# Shaping a nanobody against a Paenibacillus DUF3024 protein

The target is a DUF3024 domain-containing protein from Paenibacillus, or possibly one domain of it.

Target sequence: MDDFTKKRIQKIMDHYTENAVPEHVKSQMKISYKIRGNHVTLIEERQAFQSDKWVQLPVAQFRMDEKVWKVYWQDSKGKWYYIDDIDPNEDFETQLKIVDEGHNGMFWG

Starting nanobody: EVQLVESGGGVVQPGGSLRLSCVASRIILHFNFPAWYRQTPGNQRDWLATISRSGLTFYADSVKGRFTVSRDNAKNTVYLQMNSLRPEDTALYYCRDDNHQYWGQGTLVTVSS

Predicted starting complex, target first:
Amino acid sequence: MDDFTKKRIQKIMDHYTENAVPEHVKSQMKISYKIRGNHVTLIEERQAFQSDKWVQLPVAQFRMDEKVWKVYWQDSKGKWYYIDDIDPNEDFETQLKIVDEGHNGMFWG
Amino acid sequence: EVQLVESGGGVVQPGGSLRLSCVASRIILHFNFPAWYRQTPGNQRDWLATISRSGLTFYADSVKGRFTVSRDNAKNTVYLQMNSLRPEDTALYYCRDDNHQYWGQGTLVTVSS
């Protein structure tokens, strides 16, 4: 994606991830993101059970195709699938909101 | 306007159990980080437990091992199972989604013989 679009996505995702987790949870859990090419990956990070080790759990991936954002879901084996009942949309924030709200329990575990 | 409605409070003997429920009225479409708090007269509300939307649970030391938070996403409901209740657990209990800034009336739990 172009630099202007990337900076806009970074601003949206910085705000989202900074506000996603309540204060009393932040020592054990955080929400982060990665941008690679046209892919934006939303990640839940948390401490492993009975460990000081942190693990990263991908939640959703937004893929820009031409000028629309498509939403992907990752199965338990780490494979990404396109979600066909979420329509592609030019508005990234619309897609982020669908994922944030859980989409019938598909995201966030 | 969003309302969270707590229920399930009552009077129990020490060592007893109660299960509290919290349901969003018609406006909250999801709980992100539902949490339980309690308040005794003259004191601030104390955080007790939180459950993430992925099912991770977090507890204050004072209730760890005795209280269990859970959720039923199909019912938009959060529960607090309270076991081994003590007189010190007597309080008004509130639920809250920490991304929202309002409190309900709470549900009263009284632990006395």
């Amino acid at each position: 994606m172009d630099d202007f679009t990337k900076k806009r996505i970074q601003k949206i995702m910085d705000h989202y991830t900074e506000n996603a987790v309540p204060e009393h949870v932040k020592s054990q859990m955080k929400i982060s993101y990665k941008i690679r090419g046209n892919h934006v990956t939303l990640i839940e990070e948390r401490q492993a059970f009975q460990s000081d080790k942190w693990v990263q759990l991908p939640v959703a991936q937004f893929r820009m195709d031409e000028k629309v954002w498509k939403v992907y879901w990752q199965d338990s084996k780490g494979k990404w699938y396109y979600i066909d009942d979420i329509d592609p949309n030019e508005d990234f924030e619309t897609q982020l909101k669908i994922v944030d709200e859980g989409h019938n329990g598909m995201f966030w575990g | 306007e969003v309302q969270l409605v707590e229920s399930g409070g009552g009077v129990v003997q020490p060592g007893g159990s109660l299960r509290l429920s919290c349901v969003a009225s018609r406006i909250i479409l999801h709980f992100n980080f539902p949490a339980w708090y309690r308040q005794t007269p003259g004191n601030q509300r104390d955080w007790l437990a939180t459950i993430s939307r992925s099912g991770l649970t977090f507890y204050a030391d004072s209730v760890k091992g005795r209280f269990t938070v859970s959720r039923d996403n199909a019912k938009n409901t959060v529960y607090l199972q309270m076991n081994s209740l003590r007189p010190e657990d007597t309080a008004l209990y509130y639920c809250r989604d920490d991304n929202h800034q309002y409190w309900g009336q709470g549900t009263l739990v009284t632990v006395s013989s």

The target's site combines a hydrophobic patch (Ala20, Val21, Pro22, Val25, Met29), an aromatic loop residue (Trp108), three acids (Glu44, Asp100, Glu101) and basic Arg46. Every structure and binding outcome here is computed, and none is measured.

Each step alters the template, the best design so far, which changes only when a variant beats it. Substituted residues belong to the binder, and their contact partners to the target. Numbering is sequential along each chain.

1. Asn32Lys in CDR1 joins Arg53Asn, Ser54Gln and Leu56Ile in CDR2. Originally, Asn32 grazes Asp100, Arg53 salt-bridges it, Ser54 hydrogen-bonds to Glu44 and Trp108, and Leu56 rests on Arg46. Once these substitutions are introduced, predicted binding weakens. No reliable pose emerges, though losing the salt bridge may contribute.

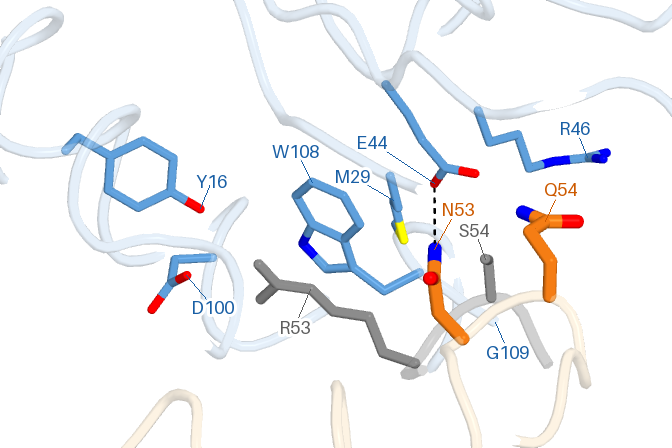
Arg53Asn and Ser54Gln near Glu44, Asp100 and Trp108, with old side chains gray, new ones orange and target residues blue. Here and below, any dashes link polar atoms that lie close in one sampled model; only those that persist from model to model count as bonds in the text.

2. Phe33Trp and Phe58Asp replace two rings, the first lying on Val21, Pro22 and Met29, the second on Val25, Gln28 and Met29. Modelled binding worsens, and the binder's placement is uncertain. Extra bulk or a charge may suit this greasy patch poorly.

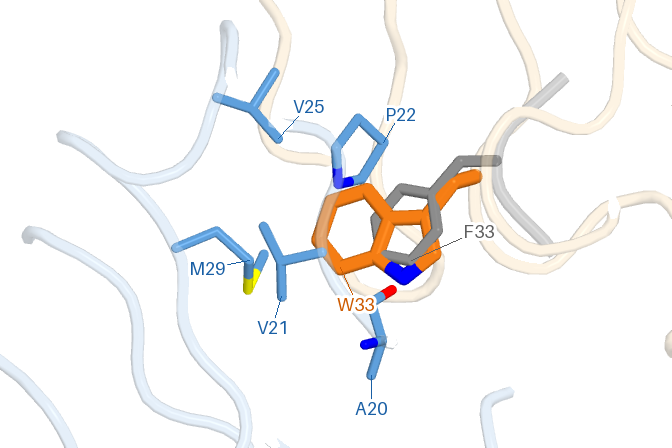
Phe33Trp beside target Val21, Pro22 and Met29.

3. Arg53Asn and Leu56Asp alter the partners of Asp100 and Arg46. In CDR3, Asp98Glu alters a contact with Pro22 and His24, and Asn99Leu a faint one with Asn19 and Ala20. The set is predicted to underperform the template. There is no dependable pose, but a more negative binder may be unwelcome near the target's acids.

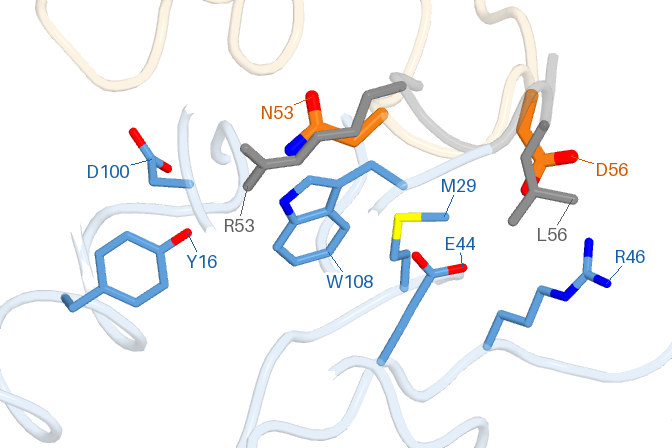
Arg53Asn and Leu56Asp near target Arg46, Asp100 and Trp108.

4. His30Tyr, Asn32Glu and Asn99Val replace a histidine resting on Glu101 and two lightly engaged asparagines. With them, the modelled complex seems more loosely bound. Its geometry is unresolved, so repulsion between binder Glu32 and target Asp100 is only a guess.

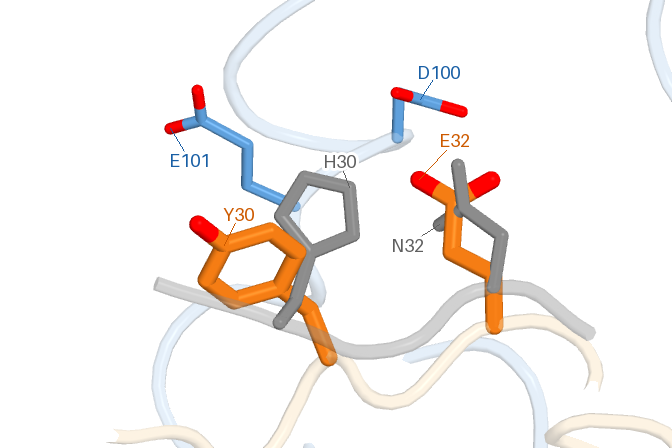
His30Tyr and Asn32Glu beside target Asp100 and Glu101.

5. Arg53Tyr, Ser54Arg and Asn99Leu change the residues that bridge to Asp100, bond to Glu44 and brush Ala20, respectively. Once they are in, the nanobody becomes a tighter predicted binder and the new template. Tyr53 lies against Met29 and Trp108 and hydrogen-bonds to Glu44, Arg54 salt-bridges Glu44, and Leu99 covers Ala20, Val21 and Pro22. Together these gains probably outweigh the losses, which include hydrogen bonds from binder Trp47 and Thr50 to His24.

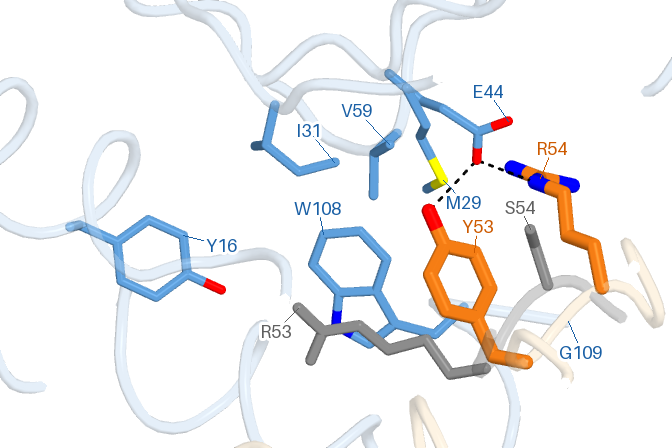
Arg53Tyr and Ser54Arg among target Met29, Glu44 and Trp108.

6. Leu29Ile changes a CDR1 contact with Glu101, and Phe58Tyr the ring on Val25 and Gln28. Predicted binding holds, so the template stays. Ile29 has no lasting partner, while Tyr58 keeps both, suggesting that its hydroxyl is tolerated.

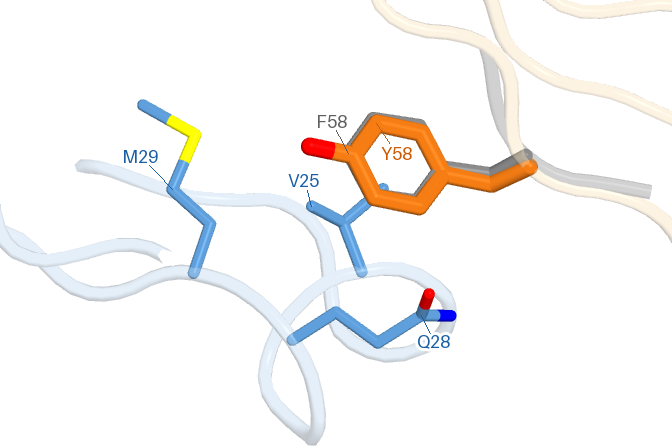
Phe58Tyr beside target Val25 and Gln28.

7. Phe33Met, Tyr53Val, Arg54Tyr and Asp98Tyr replace a ring on the hydrophobic patch, both partners of Glu44 and a contact with Pro22. The variant falls far below the template in the prediction, with no trustworthy pose. Giving up two well-packed rings and a salt bridge is a plausible cause.

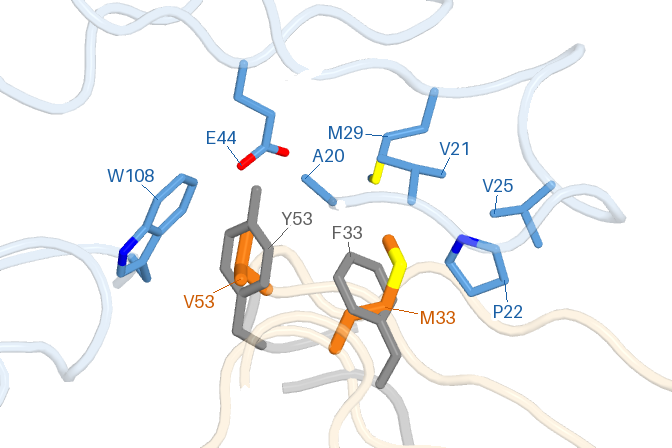
Phe33Met and Tyr53Val near target Pro22, Met29 and Glu44.

8. Asn32Lys replaces a residue skimming Asp100 and Trp108, and Gln101Lys a CDR3 residue with no steady partner. With both, the modelled complex seems more tightly bound, and they are carried forward. Lys32 salt-bridges Asp100, hydrogen-bonds to its backbone and lies against Trp108, while Lys101 stays unengaged. Lysine's long, positively tipped chain plausibly suits a ring beside an acid, though neither substitution is tested alone.

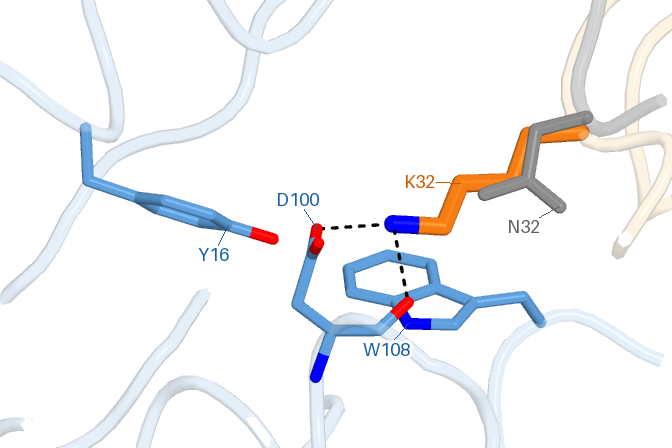
Asn32Lys beside target Asp100 and Trp108.

9. Phe33His, Asp98Asn and Leu99Thr alter three residues that all rest on Pro22. Once they are introduced, the binder is expected to be weaker. The pose shifts: His33 bonds to Ala20's backbone and reaches Ile31 and Trp108, while Asn98 and Thr99 make only glancing contacts. The polar replacements probably cover the hydrophobic loop less well.

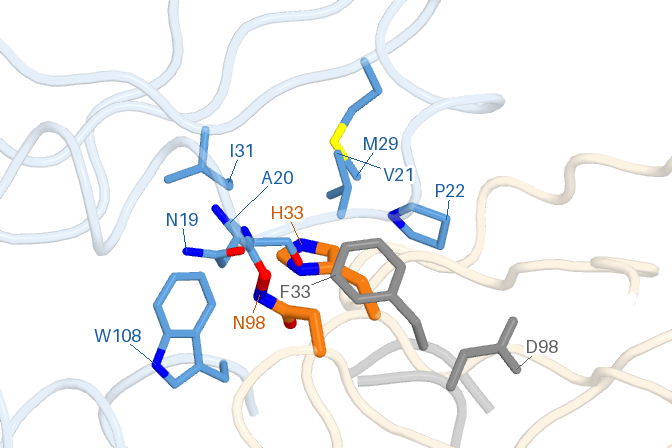
Phe33His and Asp98Asn near target Ala20, Val21 and Pro22.

10. His30Asn changes a residue now just brushing Glu101 and Gly105, and Phe58Tyr revisits the ring on Val25 and Gln28. Computed binding holds, and neither is kept. Asn30 bonds to Asp100's backbone and touches Glu101, while Tyr58 packs as before. The new bond may merely replace one to water.

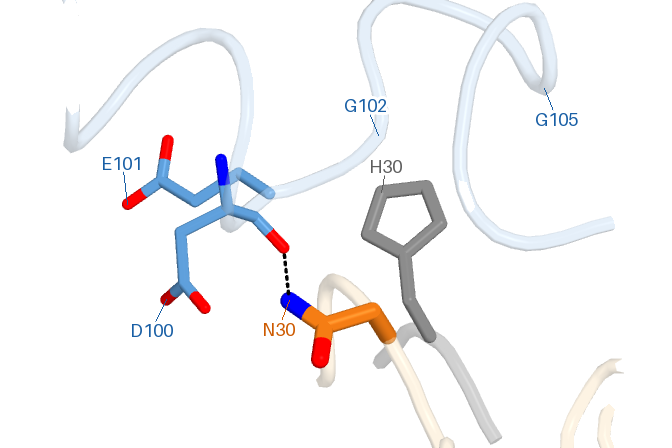
His30Asn beside target Asp100 and Glu101.

11. His30Asn and Phe58Tyr return with His100Ala, at a CDR3 position lacking a steady partner. The trio is predicted to match the template, which stays. Asn30 again finds Asp100's backbone and Ala100 remains unengaged, so the binder's His100 side chain looks dispensable.

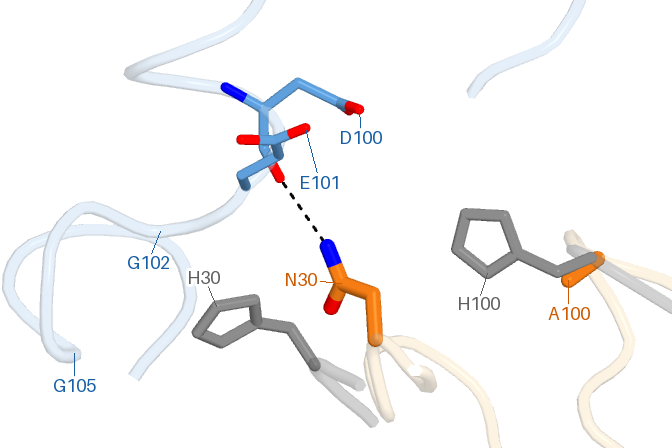
His30Asn and His100Ala, shown with target Asp100 and Glu101.

12. Leu56Ile and Asp98Glu modify contacts with Arg46 and Pro22. With them, the modelled complex seems just as tightly bound, and the template stands. Glu98 also reaches His24, and binder Trp47 and Thr50 regain their bonds to it, but Ile56 only grazes Arg46. Gains and losses may cancel.

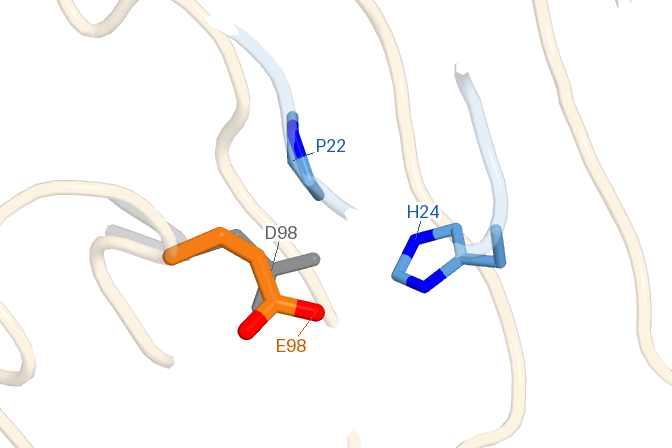
Asp98Glu beside target Pro22 and His24.

13. His30Ile, Tyr53Leu, Phe58Thr and Asp98Val change residues next to Glu101, Glu44, Val25 and Pro22, respectively. Once they are made, the nanobody becomes a far weaker predicted binder. It finds no convincing pose, perhaps because two aromatic contacts and the hydroxyl that bonds to Glu44 vanish together.

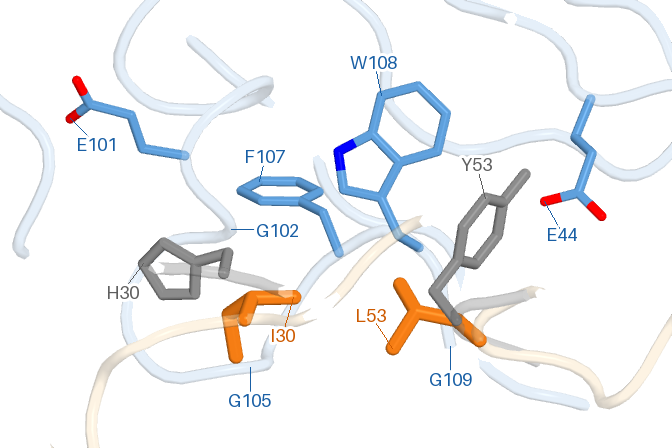
Tyr53Leu and His30Ile near target Glu44, Glu101 and Trp108.

14. Lys32Gln, Phe33Trp, Tyr53Gln and Leu99Arg affect the Asp100 salt bridge, the Glu44 hydrogen bond and two contacts with the hydrophobic loop. Predicted binding worsens. In a shifted pose, Gln32, Gln53 and Arg99 all bond to Asp100, while Trp33 stays on the patch. These polar links apparently cannot repay the packing that Tyr53 and Leu99 provide.

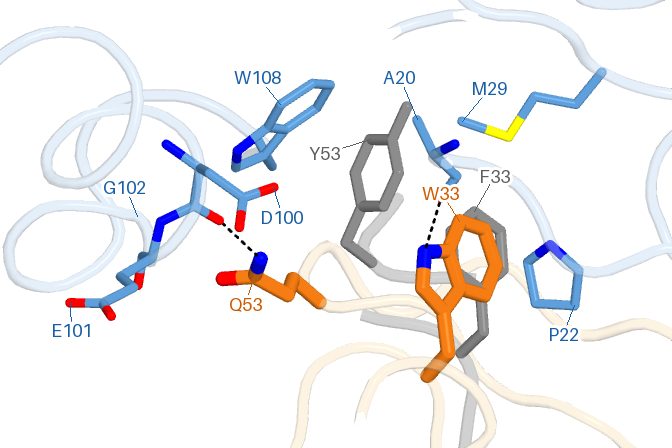
Phe33Trp and Tyr53Gln near target Pro22, Asp100 and Trp108.

15. His30Ile replaces a light contact with Glu101, and Tyr53Asn the ring spanning Met29, Glu44 and Trp108. The pair underperforms the template in the prediction. Ile30 remains peripheral, and Asn53 bonds to Trp108's backbone but misses Met29 and Glu44. Its shorter reach is a likely cause, though not an isolated one.

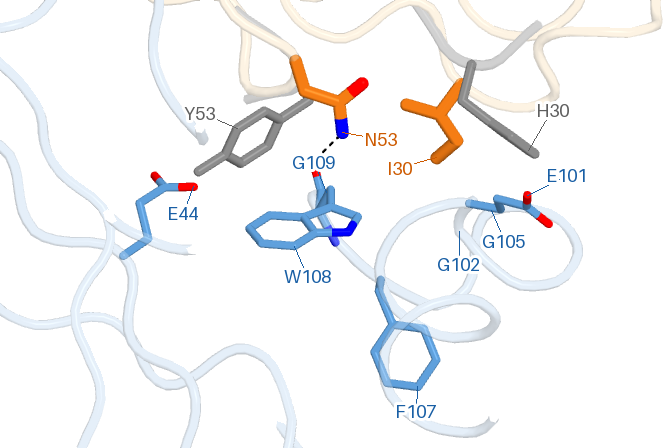
Tyr53Asn and His30Ile near target Glu44, Glu101 and Trp108.

16. Phe31Ile and Ser52Asn change CDR1 and CDR2 residues without steady partners, while Phe58Tyr and Asp98Glu revisit the contacts with Val25, Gln28 and Pro22. With all four, the modelled complex seems more tightly bound, making this the template. Asn52 brushes Met29, Ile31 stays unengaged, and Tyr58 and Glu98 inherit the same partners. These contacts do not explain the gain.

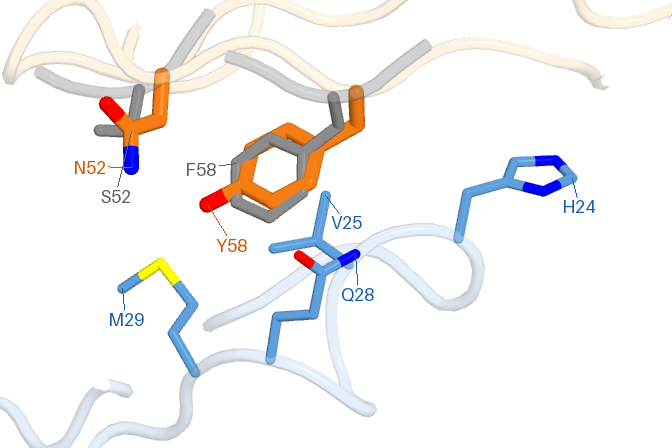
Phe58Tyr and Ser52Asn near target Val25, Gln28 and Met29.

17. Phe33Ile, Thr50Asp and Tyr58Val alter three residues touching Val25, and Leu99Ile the cover over Ala20, Val21 and Pro22. Computed binding worsens sharply, and no reliable pose remains. Removing two rings and placing an acid by a nonpolar surface probably undermines the packing.

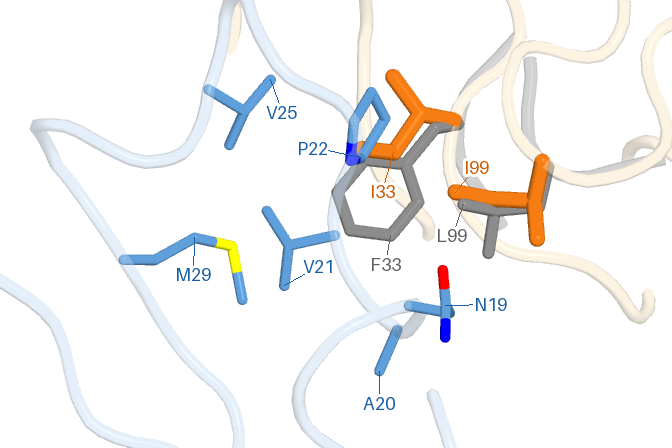
Phe33Ile and Leu99Ile, laid onto the template's pose, near target Val21, Pro22 and Val25.

The best design comes from step 16 and is predicted to bind far better than the start, with a confidently modelled interface. It carries Phe31Ile, Asn32Lys, Ser52Asn, Arg53Tyr, Ser54Arg, Phe58Tyr, Asp98Glu, Asn99Leu and Gln101Lys.

Final sequence: EVQLVESGGGVVQPGGSLRLSCVASRIILHIKFPAWYRQTPGNQRDWLATINYRGLTYYADSVKGRFTVSRDNAKNTVYLQMNSLRPEDTALYYCRDELHKYWGQGTLVTVSS

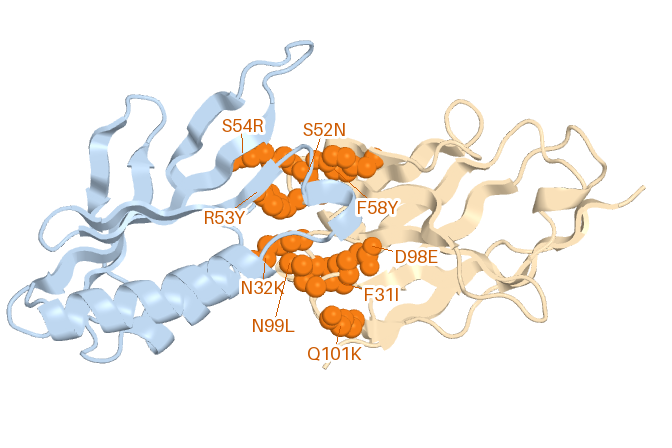
The final complex, with the target pale blue, the binder pale orange and side chains that differ from the start as orange spheres.

The predictions favor a binder that covers the target's hydrophobic patch with Phe33, Leu99 and either phenylalanine or tyrosine at 58. Beside that patch, they favor side chains that both pack and bond: Tyr53 across Met29, Glu44 and Trp108, Arg54 against Glu44, and Lys32 against Asp100 and Trp108. Binder position 98 accepts either acid, and positions 30 and 100 tolerate some change.

They disfavor sets of substitutions that shrink the rings at 33, 53 or 58, put polar side chains in place of Leu99, or add negative charge at the interface. Because every step changes several residues, these preferences are inferences, but extra hydrogen bonds do not appear to make up for lost packing.